Engineer: The target is a HEPN domain-containing protein from an unclassified Candidatus Aminicenantes bacterium, and the binder is a small designed protein.
Target sequence: MQKVERWRIKQLESNLKDIASLLLKFGHPEWANVFLHYAEEAQGIYLARRFPVWQLKNLIRNIRFCFKQSSSLFNIPLQVIHNGRQSQKEIELVAEFHSLFHLLAELEEKLKEKIH
Starting binder sequence: MTKLEKAKRMMKLAAEYYERSGDEEAMREFRQKLFKYLAGEIPAEEVFAFLDKLLAEVEAAEQ

Co-folded model of the target and the binder:
């Protein structure tokens, strides 16, 4: 039996949907669609009768890849910085990314735990 | 301070620097460092040191 609680997968889905919604608000529909697609994958994992550990591991890896290397996510002006006020409006998106990284770390830790 | 509270402070310092400098290239570098911090790849003190250097530069330029 896996140690990953299904409510964490539902939380992952919700977090990814919230990020997608914020990306749409900031005018980044292509990235919003990427995160919406990952939210749909999380929903599929949440609803699966047998917990699909391999699918979850791949999902986590793919999400983390969005923030590495040549990803264009860094090039999107998520911090559309206009006179300080705009950077504060982007704090909400940063908070969602922080929650995402925290949740991914928790899931990775749970996936390492052995069940006996 | 929590990790999120530190990130919010980083954003506020970066916004202050940008407001005084208009330095778009520094903001791109800040975004990369911020995401590395959030991902746990670099410590908060590395991002704050970068921001402190930027703020010191704009402070000197205004004098």
């Amino acid at each position: 039996m896996q140690k990953v609680e299904r409510w964490r997968i539902k939380q992952l889905e919700s977090n990814l949907k919230d990020i997608a919604s914020l990306l749409l608000k900031f005018g980044h529909p292509e990235w919003a669609n990427v995160f919406l697609h990952y939210a749909e994958e999380a929903q599929g994992i949440y609803l699966a009768r047998r917990f699909p550990v391999w699918q979850l591991k791949n999902l986590i890896r793919n999400i983390r890849f969005c923030f590495k290397q040549s990803s264009s996510l860094f090039n999107i002006p998520l911090q559309v910085i206009h006179n300080g006020r705009q950077s504060q409006k982007e704090i909400e998106l940063v908070a969602e990314f922080h929650s995402l990284f925290h949740l991914l770390a928790e899931l990775e830790e749970k996936l390492k735990e052995k069940i006996h | 301070m929590t990790k999120l509270e530190k990130a919010k402070r980083m954003m506020k310092l970066a916004a202050e620097y940008y407001e005084r400098s208009g330095d778009e290239e520094a903001m791109r570098e800040f975004r990369q460092k911020l995401f590395k911090y959030l991902a746990g790849e670099i410590p908060a003190e590395e991002v704050f040191a970068f921001l402190d250097k930027l703020l010191a530069e704009v402070e000197a330029a205004e004098q």

Analyst: Everything said here about structure or binding is computed: a structure prediction model's scoring of the interface stands in for experiment, and nothing was measured.

Engineer: Suppose someone swaps in L34Y + L38A. Both residues are on the binder's helix 2. L38 packs against the target's H98 and F101, while L34 only grazes Q79 and V94. Is that an upgrade for binding?

Analyst: No, a predicted downgrade, so the baseline stays as it is. The model no longer places the binder with confidence, which leaves no new contacts to read. One plausible reason is that alanine is too small to replace leucine's greasy surface beside F101, though L34Y may share the blame.

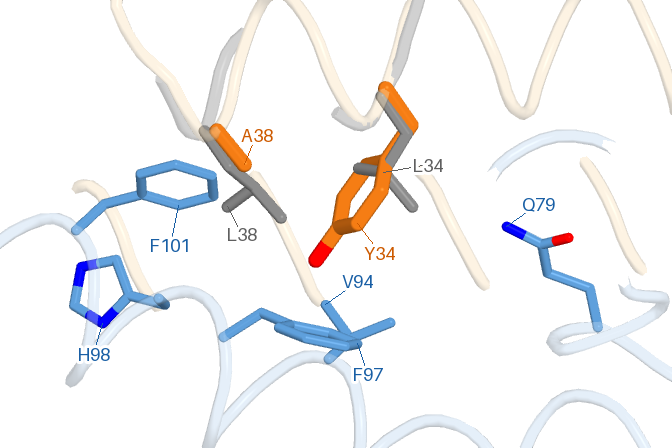
Close-up of L38A and L34Y, the variant laid onto the earlier design's pose, with old side chains gray, new ones orange, and target residues Q79, V94, F97, H98 and F101 blue. Throughout, dashed lines are the polar contacts of just the one model drawn; the text goes by what most predictions agree on, which may be fewer bonds.

Engineer: Next is K12E + L38M + A39H. K12, on helix 1, has no steady target contact. On helix 2, L38 packs on H98 and F101, and A39 on F101. Does this candidate gain or lose affinity compared with the baseline?

Analyst: It is predicted to lose affinity, and the baseline is kept. Again the binder has no reliable placement, so the contacts cannot explain why. Histidine is larger and more polar than alanine, which may suit the spot beside F101 poorly, but the three substitutions cannot be separated.

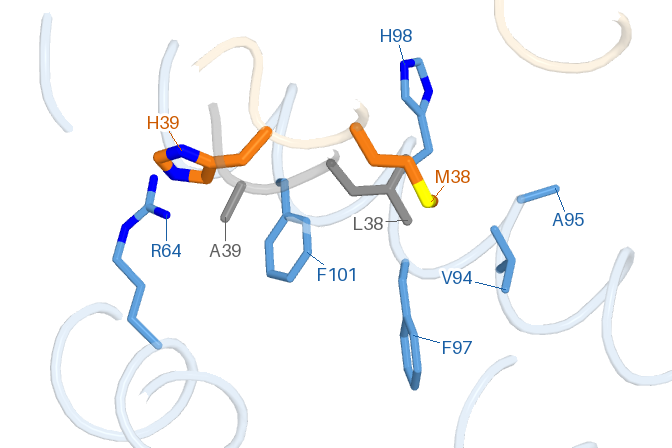
Close-up of L38M and A39H, with target residues R64, V94, A95, F97, H98 and F101.

Engineer: Consider E19F + F35A. E19, on helix 1, just brushes the target's N83. F35, on helix 2, packs among F67, F74, L78 and F97. Does the pair damage binding to the target?

Analyst: It does; binding is expected to suffer, and neither substitution is carried forward. The predicted pose is too uncertain to give contacts. The likelier cause is F35A, since alanine cannot fill the space a phenylalanine occupies among those hydrophobic target residues, but E19F came with it.

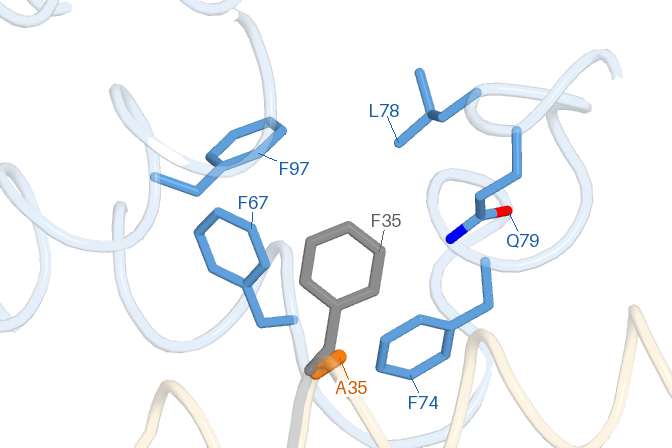
Close-up of F35A, the variant laid onto the earlier design's pose, with target residues F67, F74, L78, Q79 and F97.

Engineer: How is the favourability of binding affected by E19N + R31L? E19 still only brushes N83. R31, on helix 2, hydrogen-bonds to the backbone of the target's F74 and packs on Q79.

Analyst: It goes down, by the model's estimate, so the baseline is unchanged. No trustworthy pose comes back. Leucine has no polar group with which to replace arginine's hydrogen bond, which probably matters here, although E19N is not ruled out.

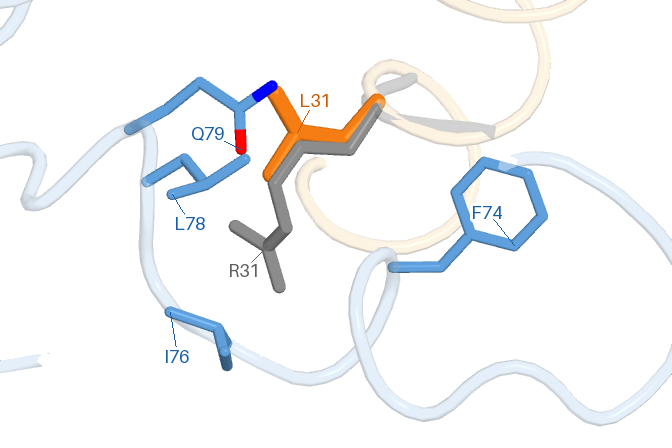
Close-up of R31L, the variant laid onto the earlier design's pose, with target residues F74, I76, L78 and Q79.

Engineer: Now E19S + A39W. E19 has that same faint touch on N83, and A39 packs on F101. Is this candidate predicted to strengthen or weaken binding?

Analyst: Predicted to strengthen it, so S19 and W39 enter the baseline. W39 now packs on R64, F101 and L104, while S19 has no steady contact. Elsewhere, A15 gains packing on Q79, and R28 gains packing on F74 and a hydrogen bond to the backbone of Q69. Tryptophan's broad aromatic surface probably helps, but the pair was tested only together.

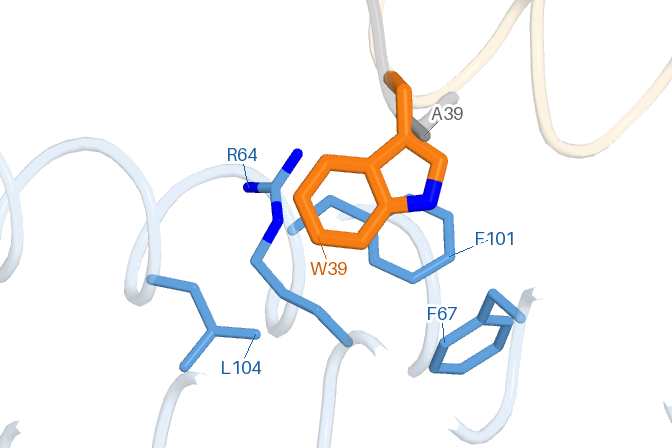
Close-up of A39W, with target residues R64, F67, F101 and L104.

Engineer: Suppose A15Q + R28N goes into that baseline. A15, on helix 1, packs on Q79. R28, on helix 2, hydrogen-bonds to N75 and to the backbone of Q69 and S71, and packs on F74. Is it an upgrade?

Analyst: No, a large predicted downgrade, and the baseline keeps A15 and R28. The model loses its confident placement of the binder. Asparagine is shorter than arginine and uncharged, so it probably cannot cover the same set of partners; how much A15Q contributes is unknown.

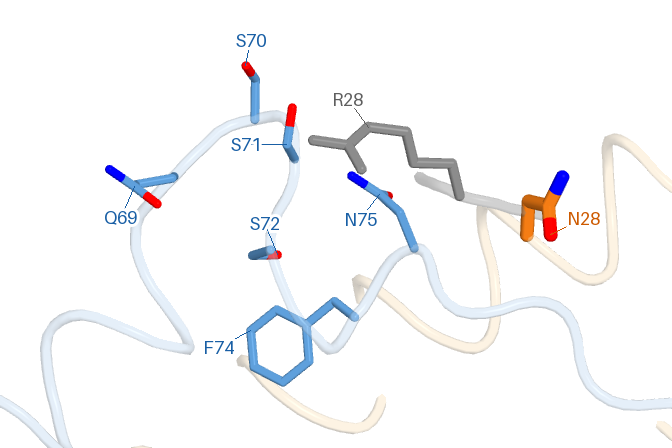
Close-up of R28N, with target residues Q69, S70, S71, S72, F74 and N75.

Engineer: What about S19Y + Q32I + W39A, the last of which restores the starting alanine? S19 has no steady contact. Q32, on helix 2, hydrogen-bonds to Q69's side chain and backbone and packs on F74. W39 packs on R64, F101 and L104. Does the candidate gain or lose affinity?

Analyst: It gains affinity, according to the prediction, and all three substitutions are carried forward. I32 packs on Q69 and F74 without the hydrogen bonds, A39 packs on F101 alone, and Y19 has no steady contact. Isoleucine's hydrophobic side chain may suit F74 better than glutamine did. The result also shows that the tryptophan is not essential in this company.

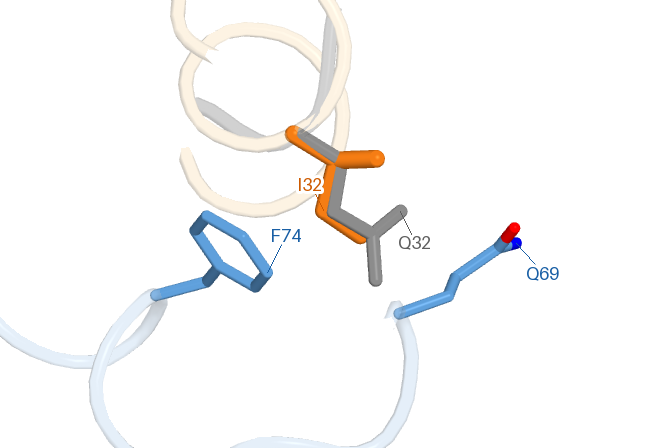
Close-up of Q32I, with target residues Q69 and F74.

Engineer: Does M11D + M27N + F35L damage binding? M11, on helix 1, packs on E90, I91 and V94. On helix 2, M27 packs on Q79, and F35 sits against F67, F74, L78, F97 and F101.

Analyst: It does; binding is predicted to suffer badly, and the baseline stands. No dependable pose remains. An aspartate at position 11 would bring negative charge near the target's E90, a likely source of repulsion, but any of the three could be responsible.

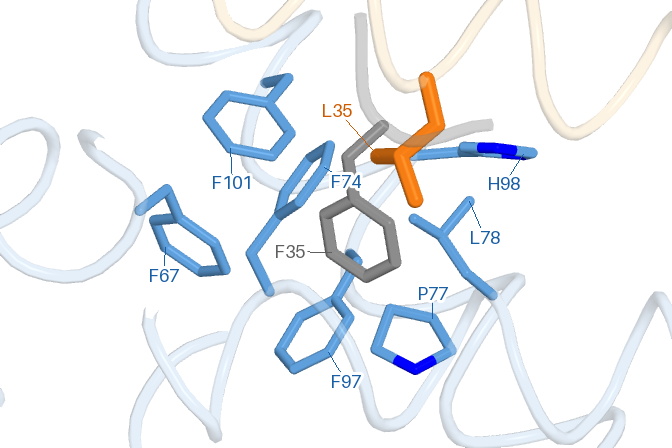
Close-up of F35L, with target residues F67, F74, P77, L78, F97, H98 and F101.

Engineer: How does Y18H + L34F affect the favourability of binding? Y18, on helix 1, has no steady contact in the current baseline, and L34 lightly touches L78 and V94.

Analyst: It goes up, as modelled, so H18 and F34 join the baseline. H18 hydrogen-bonds to Q79, and F34 packs on V94. M11 trades I91 for Q79, and L38 adds F97, while R28 gives up its hydrogen bonds to the backbone of Q69 and S71. A polar histidine facing a polar glutamine, and a larger hydrophobic ring against V94, both look like sensible matches, though their shares are unknown.

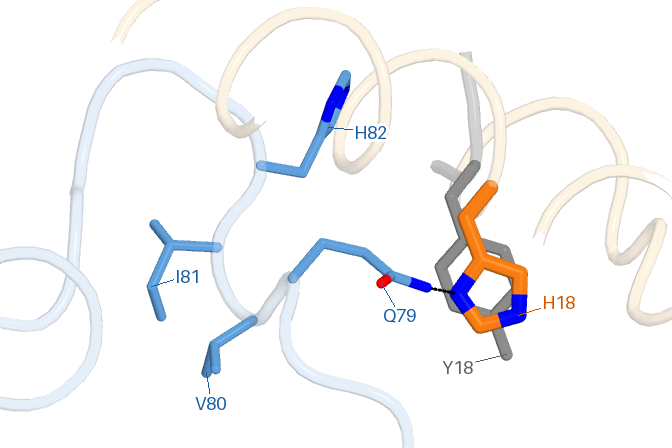
Close-up of Y18H, with target residues Q79, V80, I81 and H82.

Engineer: Is F35Y + E57K predicted to strengthen or weaken binding? F35 packs on F67, F74, L78, F97 and F101, and E57, on helix 3, has no steady target contact.

Analyst: Predicted to weaken it greatly, so F35 and E57 stay. Y35 keeps most of the packing but loses F101, and K57 still touches nothing steadily. R31 also loses its contacts with I76 and its hydrogen bond to Q79. Tyrosine's added hydroxyl is probably unwelcome in such a greasy pocket.

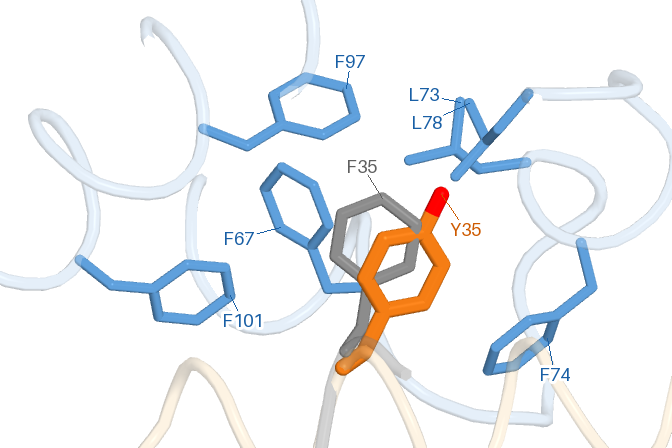
Close-up of F35Y, with target residues F67, L73, F74, L78, F97 and F101.

Engineer: Suppose someone swaps in K8S + I32R. K8, on helix 1, packs on I91, and I32 packs on F74. Would that be better?

Analyst: No, far worse by prediction, and the baseline holds. The binder's placement becomes unreliable. Swapping a hydrophobic isoleucine for a charged arginine beside F74 is a probable cost, while serine offers little side chain to cover I91. The trial does not say which matters more.

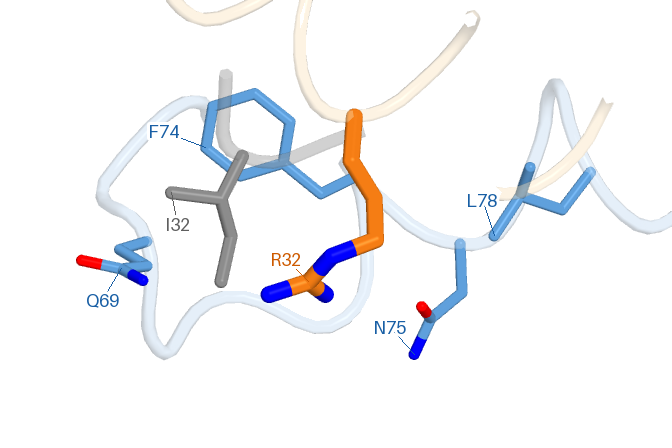
Close-up of I32R, with target residues Q69, F74, N75 and L78.

Engineer: Does M11Y + L38Y gain or lose affinity against the baseline? M11 packs on L78, Q79, E90 and V94, and L38 on F97, H98 and F101.

Analyst: It loses a great deal of affinity in the model, so neither tyrosine is kept. There is no settled pose to inspect. Two bulky, partly polar rings may simply not fit where slimmer hydrophobic side chains were, but that is a guess about the pair.

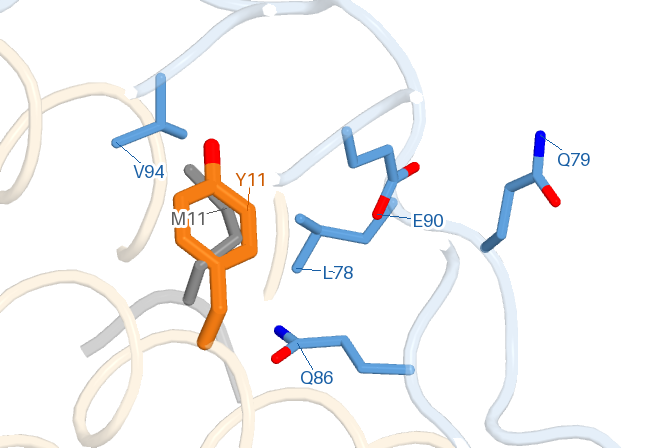
Close-up of M11Y, with target residues L78, Q79, Q86, E90 and V94.

Engineer: Does M11S + A39G damage binding? M11 has the same four partners, and A39 packs on F101.

Analyst: It doesn't; predicted binding is stable. With no gain, the baseline keeps M11 and A39. S11 swaps packing for hydrogen bonds to Q86 and E90, and G39 scarcely meets F101. F30 gains packing on Q79, while A15 loses its contact there and R31 its packing on I76. The new polar contacts may offset the lost hydrophobic ones.

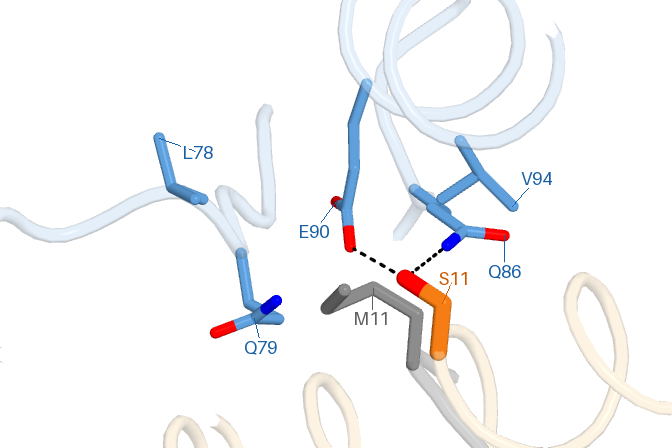
Close-up of M11S, with target residues L78, Q79, Q86, E90 and V94.

Engineer: How is favourability affected by Y19E + F35Y? Y19 now packs on the target's H82, and F35 on F67, F74, L78, F97 and F101.

Analyst: It drops sharply in the prediction, and the baseline is retained. E19 only skims N83 and G84. Y35 again misses F101, R31 loses its hydrogen bond to Q79, and L38 loses F97. This fits the idea that position 35 disfavors a hydroxyl, since F35Y fares badly beside two different partners.

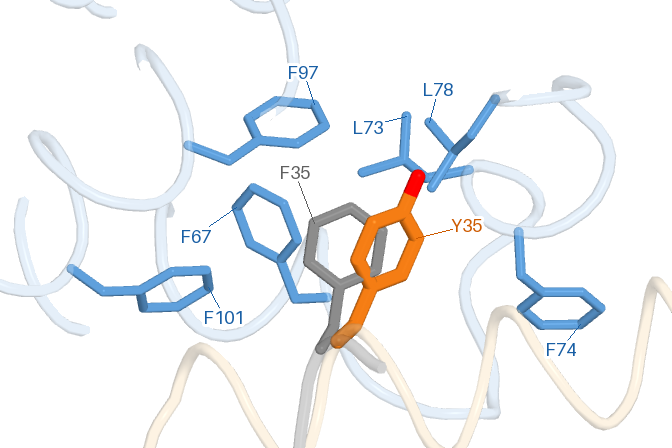
Close-up of F35Y, with target residues F67, L73, F74, L78, F97 and F101.

Engineer: Is K8Q + Y19L predicted to strengthen or weaken binding? K8 packs on I91, and Y19 on H82.

Analyst: Predicted to strengthen it, so Q8 and L19 enter the baseline. Q8 hydrogen-bonds to the backbone of I91 and packs on I91 and V94. L19 packs on I81, as A15 now does too. An uncharged polar side chain at 8 and a hydrophobic one at 19 seem to match these neighbours, though the two gains are not isolated.

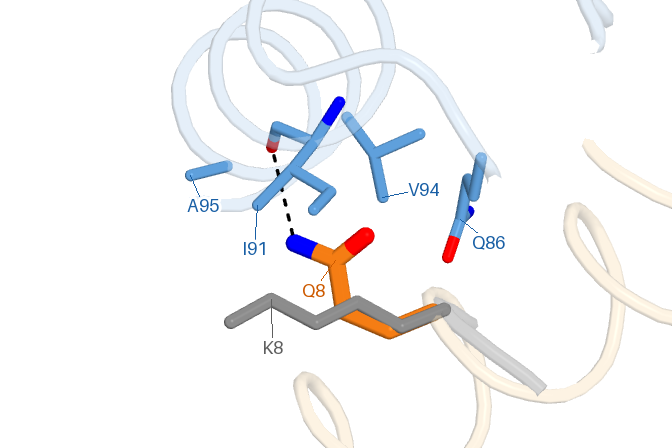
Close-up of K8Q, with target residues Q86, I91, V94 and A95.

Engineer: Suppose L4K + Q8Y goes in. L4, on helix 1, packs on V94, A95 and H98, and Q8 has the contacts just described. Is that an upgrade?

Analyst: No, a steep predicted downgrade, and the baseline keeps L4 and Q8. K4 holds on to H98 only, and Y8 packs on I91 and V94 without the hydrogen bond. H18, M27 and R31 all lose contacts with Q79, while R28 gains a hydrogen bond to the backbone of S71. A charged lysine is probably a poor substitute for leucine beside V94 and A95.

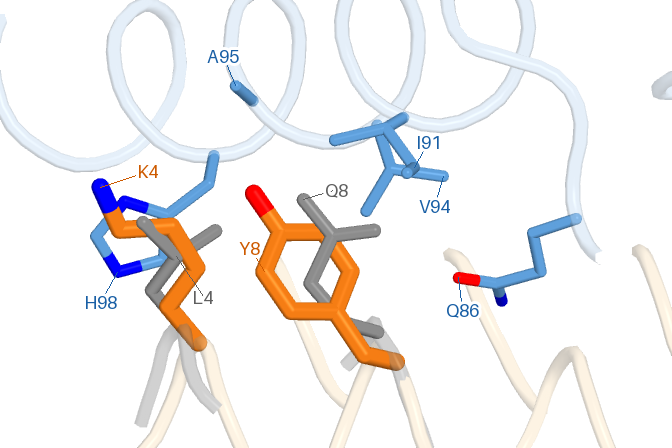
Close-up of Q8Y and L4K, with target residues Q86, I91, V94, A95 and H98.

Engineer: Which design is the best overall, then?

Analyst: The baseline carrying K8Q, Y18H, E19L, Q32I and L34F relative to the start. It is predicted to bind far better than the starting design, with a confident interface.
Final binder sequence: MTKLEKAQRMMKLAAEYHLRSGDEEAMREFRIKFFKYLAGEIPAEEVFAFLDKLLAEVEAAEQ

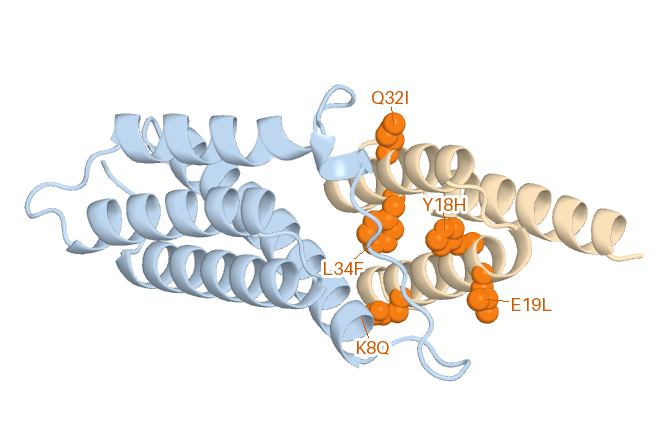
The whole final complex, target pale blue and binder pale orange, with the side chains that differ from the start as orange spheres.

Engineer: What does this target want from a binder?

Analyst: The predictions favor a hydrophobic core on helix 2, centred on F35 among F67, F74, L78, F97 and F101. Alanine, leucine and tyrosine all appear in weaker candidates there, with tyrosine the best supported as a poor choice. L38 beside F97, H98 and F101 looks similar: alanine, methionine and tyrosine each accompany a loss, though never alone.

Around that core, the predictions favor isoleucine at 32 against F74, phenylalanine at 34 against V94, and leucine at 4 against V94, A95 and H98. Position 39 is more forgiving: alanine and tryptophan both occur in improved designs, and glycine in a neutral one.

Polar side chains appear to earn their place at the rim. R28 reaches N75, R31 reaches Q79 and the backbone of F74 and I76, H18 reaches Q79, and Q8 reaches the backbone of I91. Replacing either arginine accompanies a loss. Position 11 accepts methionine or, in one pairing, serine; aspartate and tyrosine come with large losses. At 19, leucine is in the best design, but several residues are tolerated.

What to avoid, then, is shrinking or adding polarity at 35, placing charge at 4 or 32, and giving up the arginines. Except for F35Y, seen with two partners, these remain lessons from combined substitutions and should be held loosely.